Target, a pectinesterase inhibitor domain-containing protein from Cucumis: MISSNLNFGVFLFGFLLSNNVIPLNADTILSNIDTLASNICPQTSNPSFCASILENANNIDLKALIAYSLKLAHTNAGKSMTLAKALAVLTTNTLLKKQYLFCFENYDEAMCDIEKAKNDLVFGDYSGVNLAISDAMMIADDCHDSFKQPLKDMSLLPNNTKMLKDIYSIILVISSILPKNI

Starting binder, a nanobody (VHH) of 124 residues: QVQLQESGGGLVQAGDSLRLSCAASGRTSDIVLIGWFRQAPGKEREFVAGIFESSGSTHYADFVKGRFTISRDNVKNTVYLQMNSLKPEDTAVYYCAAVARGAGSSPDNLVDYWGQGTQVTVSS

Here is the predicted structure of the unmutated complex.
Amino acid sequence: MISSNLNFGVFLFGFLLSNNVIPLNADTILSNIDTLASNICPQTSNPSFCASILENANNIDLKALIAYSLKLAHTNAGKSMTLAKALAVLTTNTLLKKQYLFCFENYDEAMCDIEKAKNDLVFGDYSGVNLAISDAMMIADDCHDSFKQPLKDMSLLPNNTKMLKDIYSIILVISSILPKNI
Amino acid sequence: QVQLQESGGGLVQAGDSLRLSCAASGRTSDIVLIGWFRQAPGKEREFVAGIFESSGSTHYADFVKGRFTISRDNVKNTVYLQMNSLKPEDTAVYYCAAVARGAGSSPDNLVDYWGQGTQVTVSS
Repeated sequence: MISSNLNFGVFLFGFLLSNNVIPLNADTILSNIDTLASNICPQTSNPSFCASILENANNIDLKALIAYSLKLAHTNAGKSMTLAKALAVLTTNTLLKKQYLFCFENYDEAMCDIEKAKNDLVFGDYSGVNLAISDAMMIADDCHDSFKQPLKDMSLLPNNTKMLKDIYSIILVISSILPKNI
Repeated sequence: QVQLQESGGGLVQAGDSLRLSCAASGRTSDIVLIGWFRQAPGKEREFVAGIFESSGSTHYADFVKGRFTISRDNVKNTVYLQMNSLKPEDTAVYYCAAVARGAGSSPDNLVDYWGQGTQVTVSS
């Protein structure tokens, strides 16, 4: 499984300029996930999280890594959407309830963006993936920035939102370095 | 879909206790929040208590905090409301309610699933 060598060629060139990286051989190819993580994850919002996600995917194909991350984002965005709805059910404060409803609607829209990104990925439109996930990231920022006073369960929503943004960051980095097509 | 079935309602005297049960069936793994609302005659439904399935975190309306306890049995997919020190103003139909993933949504319909309700009557 060496079909992604063109992408690794770019990473190896970058490594030679800035790192004490062991030269490639058969054993190095088998550990390419760690090399890929060292090149990509520092550019993400949470490098240690990025490294763990790439290790769990256990796949050096960048398209496959985006697909894995989109699956995680879809699950997390749906969870965040439903959590926002649940929090709106619990709260009696009218202003806070509106803030949770705002988040619910924003994450509902983010689910659409993630589905569009999944479709764009199928057609190799990495610029489309990047654009859709950039929109989803902006929506998450809008919801996150609107909260001023958490209820007991509000701590769960910010944590879920942070994880979602960390997943989006991985997708944005990878989709920006893949070859463009029409 | 999720189906919710309440039981345990009845007629009691002020100061008495009751335990309500809500059995959930169907796609219960999609439930995020499950709990209880109540509706007194001539009033709107109001939140009573809820429990988050993932964390087990419990939440109570101010008027019932300290007297009611919500709990769950994950093996039986059943949620309980232990109601102690009941007052005449607790008289209402009690509804089990759930918020679930993938149920579709509208700002006007935040609760995705309702039970049929169980009557609790507290005489003075």

The site lay mainly on a helical stretch of the target, where Thr82, Leu83, Ala86, Val89 and Leu90 formed a largely nonpolar surface beside the charged Lys85. Residues are numbered sequentially along each chain, without an antibody numbering scheme. All structures were computed, as was every judgment of whether a substitution helped, hurt or preserved binding; nothing was measured.

In the starting nanobody, Leu33 of CDR1 lay across the target's Ala86, Val89 and Leu90, and Val32 touched Thr82. Framework residue Phe37 met Val89, while Phe47 and the CDR2 residues Phe52 and His59 gathered around Leu90. CDR3 surrounded the target's Lys85, with Val99 and Leu110 alongside it and Asp112 forming a salt bridge to it.

The first design introduced F52Y in CDR2 and R101T in CDR3, and the result was a predicted decline in binding from the start. The binder's Phe52 had rested against the target's Leu83, Ala86 and Leu90; tyrosine kept Leu83 and Ala86 but lost Leu90. Threonine at binder position 101 touched the target's Thr82, as arginine had. A hydroxyl is costly to bury among nonpolar groups, which may have counted against the tyrosine, but the shorter side chain at 101 could also have contributed. Neither substitution was kept.

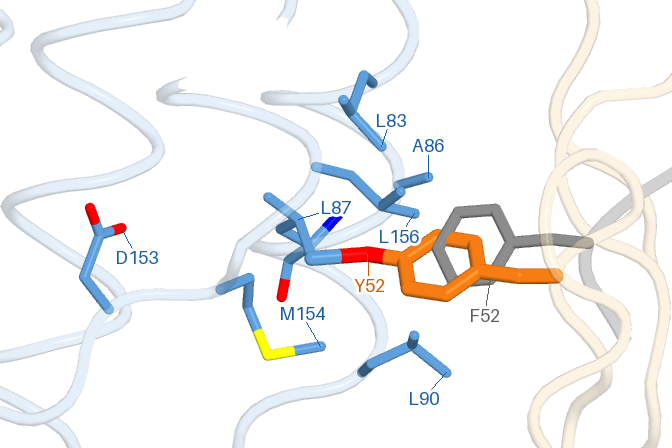
F52Y near the target's Leu83, Ala86, Leu87 and Leu90, with the old side chain in gray, the new one in orange and target residues in blue. These views use one predicted model apiece and draw its polar contacts as dashes; the text follows the consensus of the predictions, so the two can differ.

With S57Y in CDR2 and S105I in CDR3, modelled binding moved downward from the starting design. Binder position 57 made no lasting contact as either serine or tyrosine. Ser105 had hydrogen-bonded to the target's Lys85 and touched Phe104, whereas isoleucine, which has no polar side-chain group, retained only Phe104. The missing hydrogen bond was a plausible cause, although the pairing left that uncertain. The starting sequence remained the best design so far.

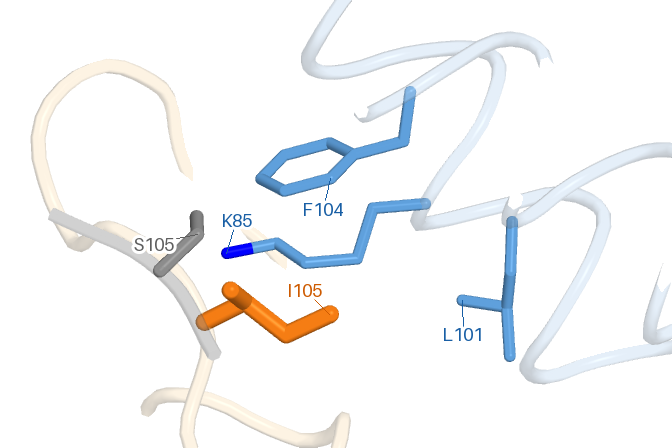
S105I beside the target's Lys85, Leu101 and Phe104.

For L33F in CDR1 together with F52Y, the computation gave much weaker binding. The original leucine and phenylalanine had shared the target's Ala86 and Leu90, but the variant could not be placed reliably on the target, so its contacts were unknown. Enlarging both side chains over the same patch of helix may have crowded it. The pair was discarded.

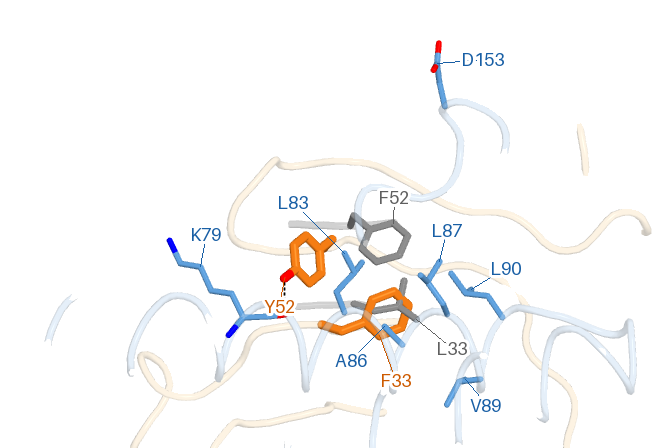
L33F and F52Y, with target residues including Leu83, Ala86, Val89 and Leu90.

The CDR3 substitutions S105R and P107R boosted predicted binding. The binder's Arg105 gave up the serine's hydrogen bond to Lys85 and reached a different part of the target, lying against Met81, forming salt bridges with Asp108 and Glu115, and hydrogen-bonding to the backbone of Asp108. The binder's Pro107 had only grazed the target's Glu105; arginine formed a salt bridge with it and also lay against Phe104.

Arginine suits such a surface because its long stem can rest on nonpolar groups while its positive tip reaches a carboxylate. Isoleucine at 105 had also lost the bond to Lys85, but had offered nothing in exchange. Charge pairing therefore seemed the likely source of the gain, though the share of each arginine was unknown. Both were carried forward in the new best design so far.

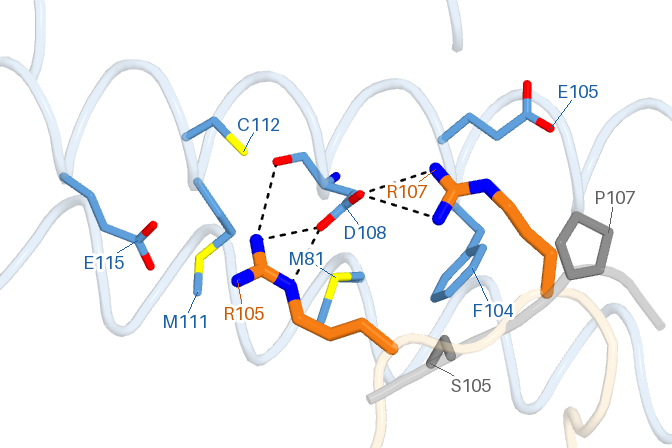
S105R and P107R among the target's Met81, Phe104, Glu105, Asp108 and Glu115.

A100Y, also in CDR3, made for a worse predicted binder. Alanine had brushed the target's Thr82, and the much larger tyrosine did no more than brush Thr82 and Lys85. Nearby, the backbone of the binder's Ala103 gained a hydrogen bond to Lys85, while its Arg101 lost contact with Thr82. The ring apparently disturbed the loop without finding a surface of its own to cover, and alanine was retained.

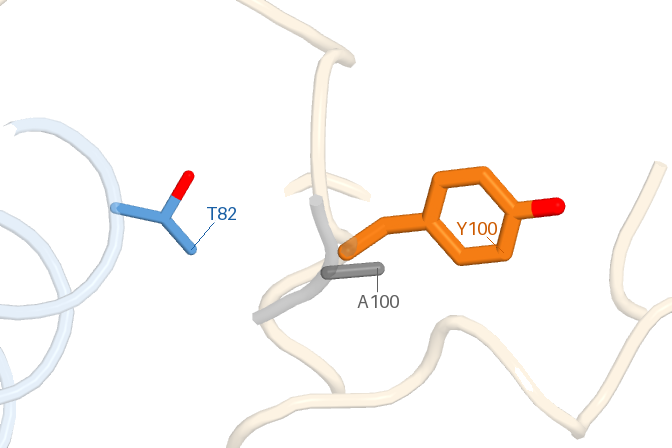
A100Y next to the target's Thr82.

Introducing L33Y in CDR1 and D112E in CDR3 brought a steep decline in predicted binding. No dependable arrangement of the complex emerged, so the fate of Leu33's nonpolar contacts and of Asp112's salt bridge to the target's Lys85 could not be read. Glutamate preserves the charge but extends it by a methylene group, which can spoil the geometry of an ion pair. Tyrosine again put a ring at position 33. Either could have been responsible, and both were dropped.

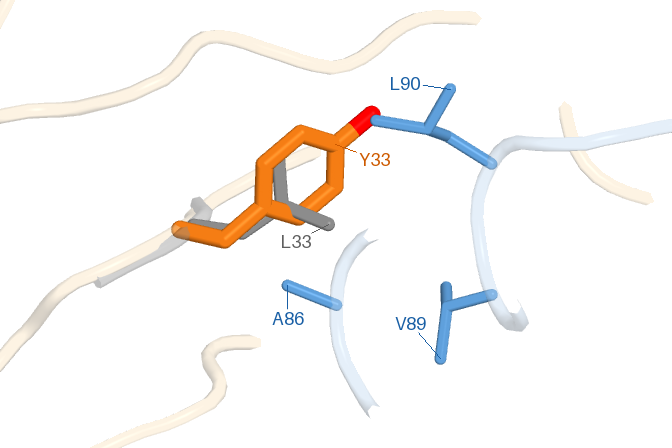
L33Y laid onto the earlier design's pose, beside the target's Ala86, Val89 and Leu90.

After F52L alone, modelled binding moved upward relative to the best design so far. Phenylalanine had touched the target's Leu83, Ala86, Leu87 and Leu90 in the preceding model, while leucine touched only Leu90, so the contacts did not explain the gain. One possibility was that a smaller, more flexible nonpolar side chain let the surrounding surfaces settle together more comfortably. That would also fit the poor showing of the designs with tyrosine here. Leu52 was carried forward.

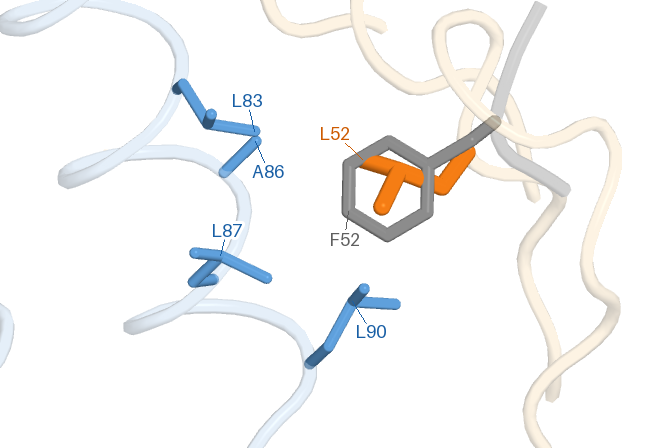
F52L beside the target's Leu83, Ala86, Leu87 and Leu90.

Tighter binding was computed for the next design, which added R101L and G104S in CDR3. The binder's Leu101 kept the arginine's contact with the target's Thr82 and also reached Lys79. Its Ser104 hydrogen-bonded through the backbone to Lys85, just as glycine had. Over in CDR2, Ser55 gained a hydrogen bond to the target's Asp153.

Leucine can lie along the hydrocarbon stem of a lysine without bringing another positive charge close, and it reaches farther than the threonine tried earlier. Serine may have steadied the loop, being less flexible than glycine. These effects were not separated, and the pair together became part of the best design so far.

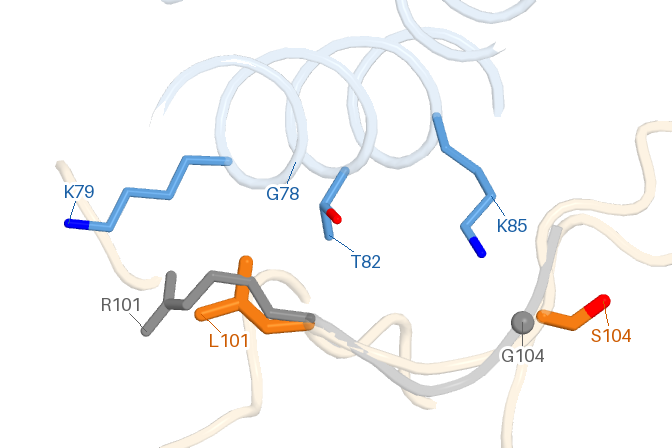
R101L and G104S near the target's Gly78, Lys79, Thr82 and Lys85.

L33A in CDR1 with G102Y in CDR3 left predicted binding essentially as it was. Alanine still touched the target's Ala86 and Leu90 but fell short of Val89, which the binder's Val99 now contacted. Tyr102 only skimmed the target's Lys79, where glycine had made no lasting contact, and the binder's Leu52 and Ser55 lost touch with Asp153. Position 33 thus seemed able to shrink, while the added ring found little to engage. The pair was not adopted.

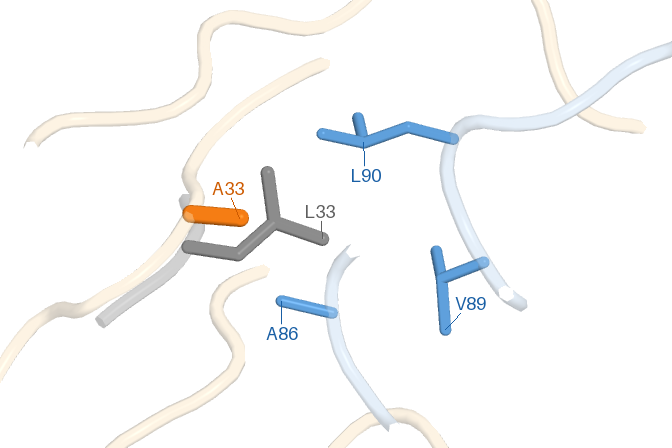
L33A facing the target's Ala86, Val89 and Leu90.

L33F combined with V99Q in CDR3 made for a far worse binder in the prediction. Phe33 kept the target's Val89 and Leu90 but lost Ala86. Gln99 preserved the valine's contacts with Lys85 and Ala86 and added hydrogen bonds to their backbone. Elsewhere, the binder's Val111 lost Val89, and Leu52 and Ser55 lost Asp153.

New hydrogen bonds need not repay the cost of burying a polar amide, particularly against a helix whose backbone is already largely satisfied. This was also another severe loss involving an aromatic residue at 33, which suggested limited room there, although no such residue was tested alone. Both substitutions were rejected.

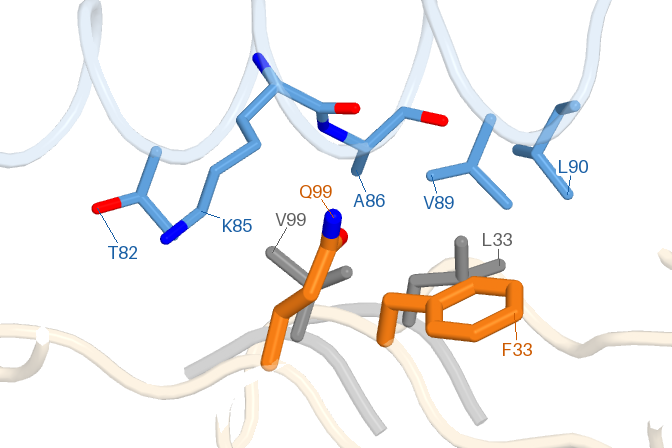
V99Q and L33F against the target's Thr82, Lys85, Ala86, Val89 and Leu90.

Introducing S29D and L33A, both in CDR1, gave no appreciable shift in predicted binding. Neither serine nor aspartate at 29 engaged the target steadily. Ala33 again let go of the target's Val89, and the binder's Val99 again took it up. Leu52, Ser55 and Ser57 of the binder all lost their contacts with Asp153 at no evident cost, hinting that this edge of the interface contributed little. The best design so far was unchanged.

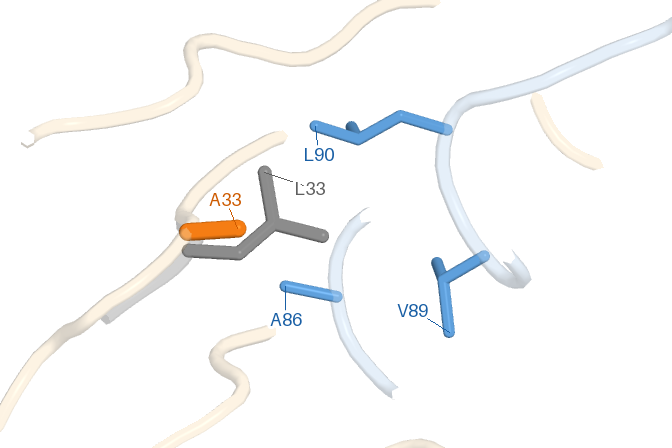
L33A with the target's Ala86, Val89 and Leu90.

With S29D alone, modelled binding moved neither up nor down to any clear degree. The binder side chain stayed off the target before and after, so the new negative charge presumably had nothing close by to attract or repel. Serine was retained.

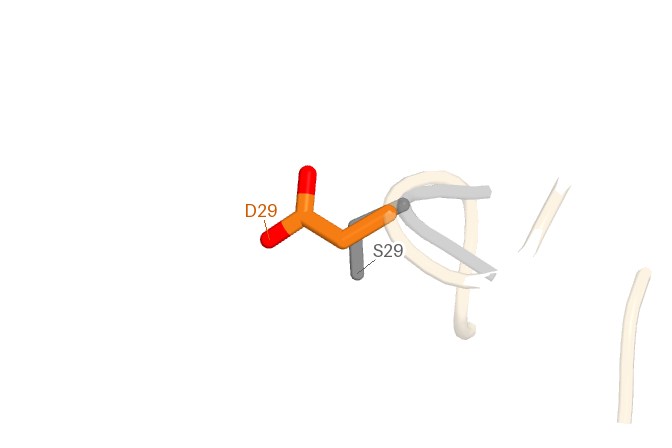
S29D, with no target residue near enough to be drawn.

Binding was computed to be about the same for I34T in CDR1. Although adjacent to Leu33, this binder position made no persistent contact with the target as either isoleucine or threonine. Leu52 lost its contact with the target's Leu83 without a noticeable penalty, and the substitution was not kept.

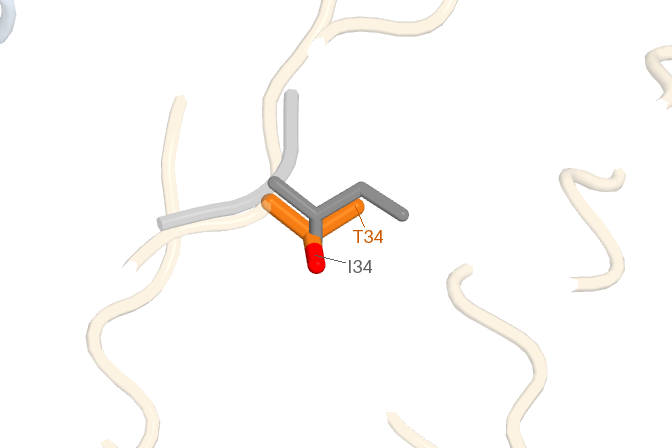
I34T, with no target residue within drawing distance.

L33A on its own left predicted binding much as it had been. Alanine kept the target's Ala86 and Leu90 and lost Val89, while the binder's Val32 gained Ala86 and Val99 gained Val89. This design showed directly that the model did not require the full leucine side chain, probably because neighbours could cover the same surface. With no advantage to alanine, Leu33 stayed.

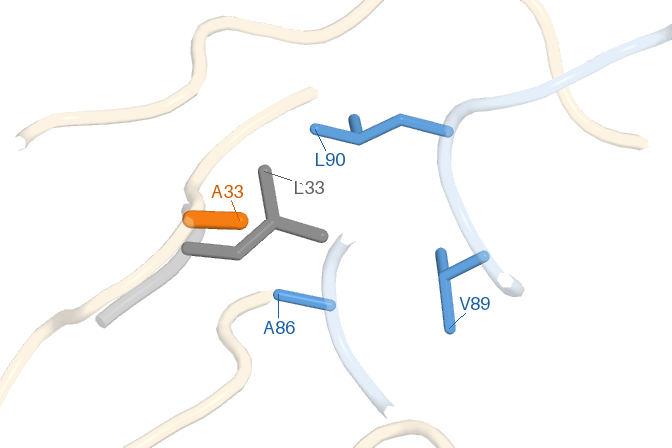
The single substitution L33A near the target's Ala86, Val89 and Leu90.

L33A paired with S55G in CDR2 made for a binder of roughly unchanged predicted affinity. Ala33 now touched only the target's Leu90, and glycine, lacking a hydroxyl, lost Ser55's hydrogen bond to Asp153. The binder's Val99 once more reached Val89, and Phe47 gained a contact with Thr92 in a loop of the target. The interface appeared to absorb both truncations, but neither was adopted.

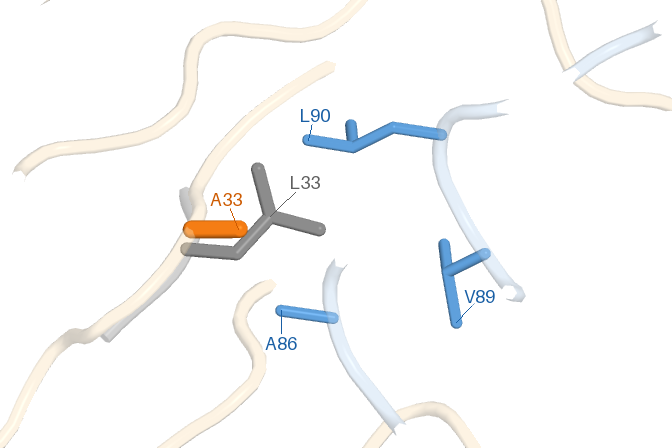
L33A alongside the target's Ala86, Val89 and Leu90.

Introducing S55G alone produced no real shift in predicted binding. The hydrogen bond to the target's Asp153 disappeared, as did the contact between the binder's Leu52 and the target's Leu83. A hydrogen bond at the rim of an interface competes with water and often yields little net gain, which may have been the case here. Serine was kept.

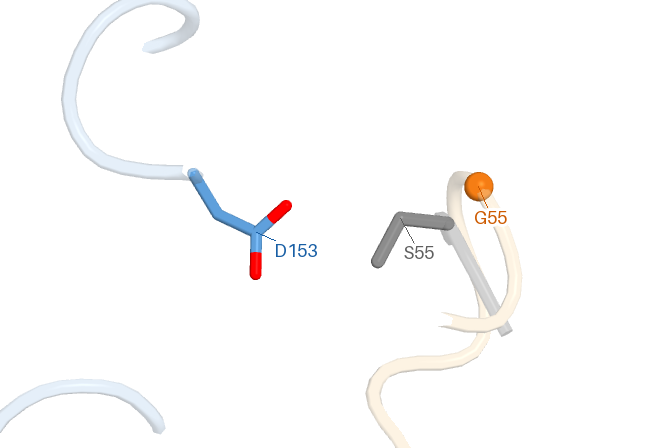
S55G near the target's Asp153.

The best design overall carried F52L, R101L, G104S, S105R and P107R. It was predicted to bind far better than the starting nanobody, and its interface was modelled with confidence.

Its sequence was: QVQLQESGGGLVQAGDSLRLSCAASGRTSDIVLIGWFRQAPGKEREFVAGILESSGSTHYADFVKGRFTISRDNVKNTVYLQMNSLKPEDTAVYYCAAVALGASRSRDNLVDYWGQGTQVTVSS

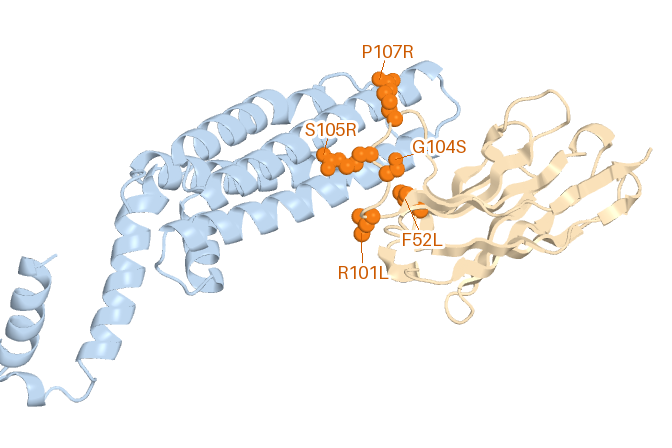
The whole final complex, with the target in pale blue, the binder in pale orange and the side chains that differ from the start as orange spheres.

The predictions favored a binder that covered the target's Ala86, Val89 and Leu90 with closely fitting nonpolar side chains. Leucine or alanine served at binder position 33, and leucine did better than phenylalanine at 52, with Phe37, Phe47, Val99, Leu110 and Val111 completing the cover. Around the target's Lys85, the favored design kept the salt bridge from Asp112 and a backbone hydrogen bond from position 104. The other gains came in pairs: arginines at binder positions 105 and 107, facing the target's acidic Glu105, Asp108 and Glu115, and leucine at 101, against Lys79 and Thr82, together with serine at 104.

The predictions argued against tyrosine at binder position 100 and, on the evidence of paired substitutions only, against aromatic rings at 33, tyrosine at 52, glutamine at 99 and isoleucine at 105. The changes tried at 29, 34 and 55 made little difference, and the contacts with the target's Asp153 appeared dispensable. Overall, the modelled target rewarded a good fit over its nonpolar helix and complementary charge beside it more than it rewarded added bulk.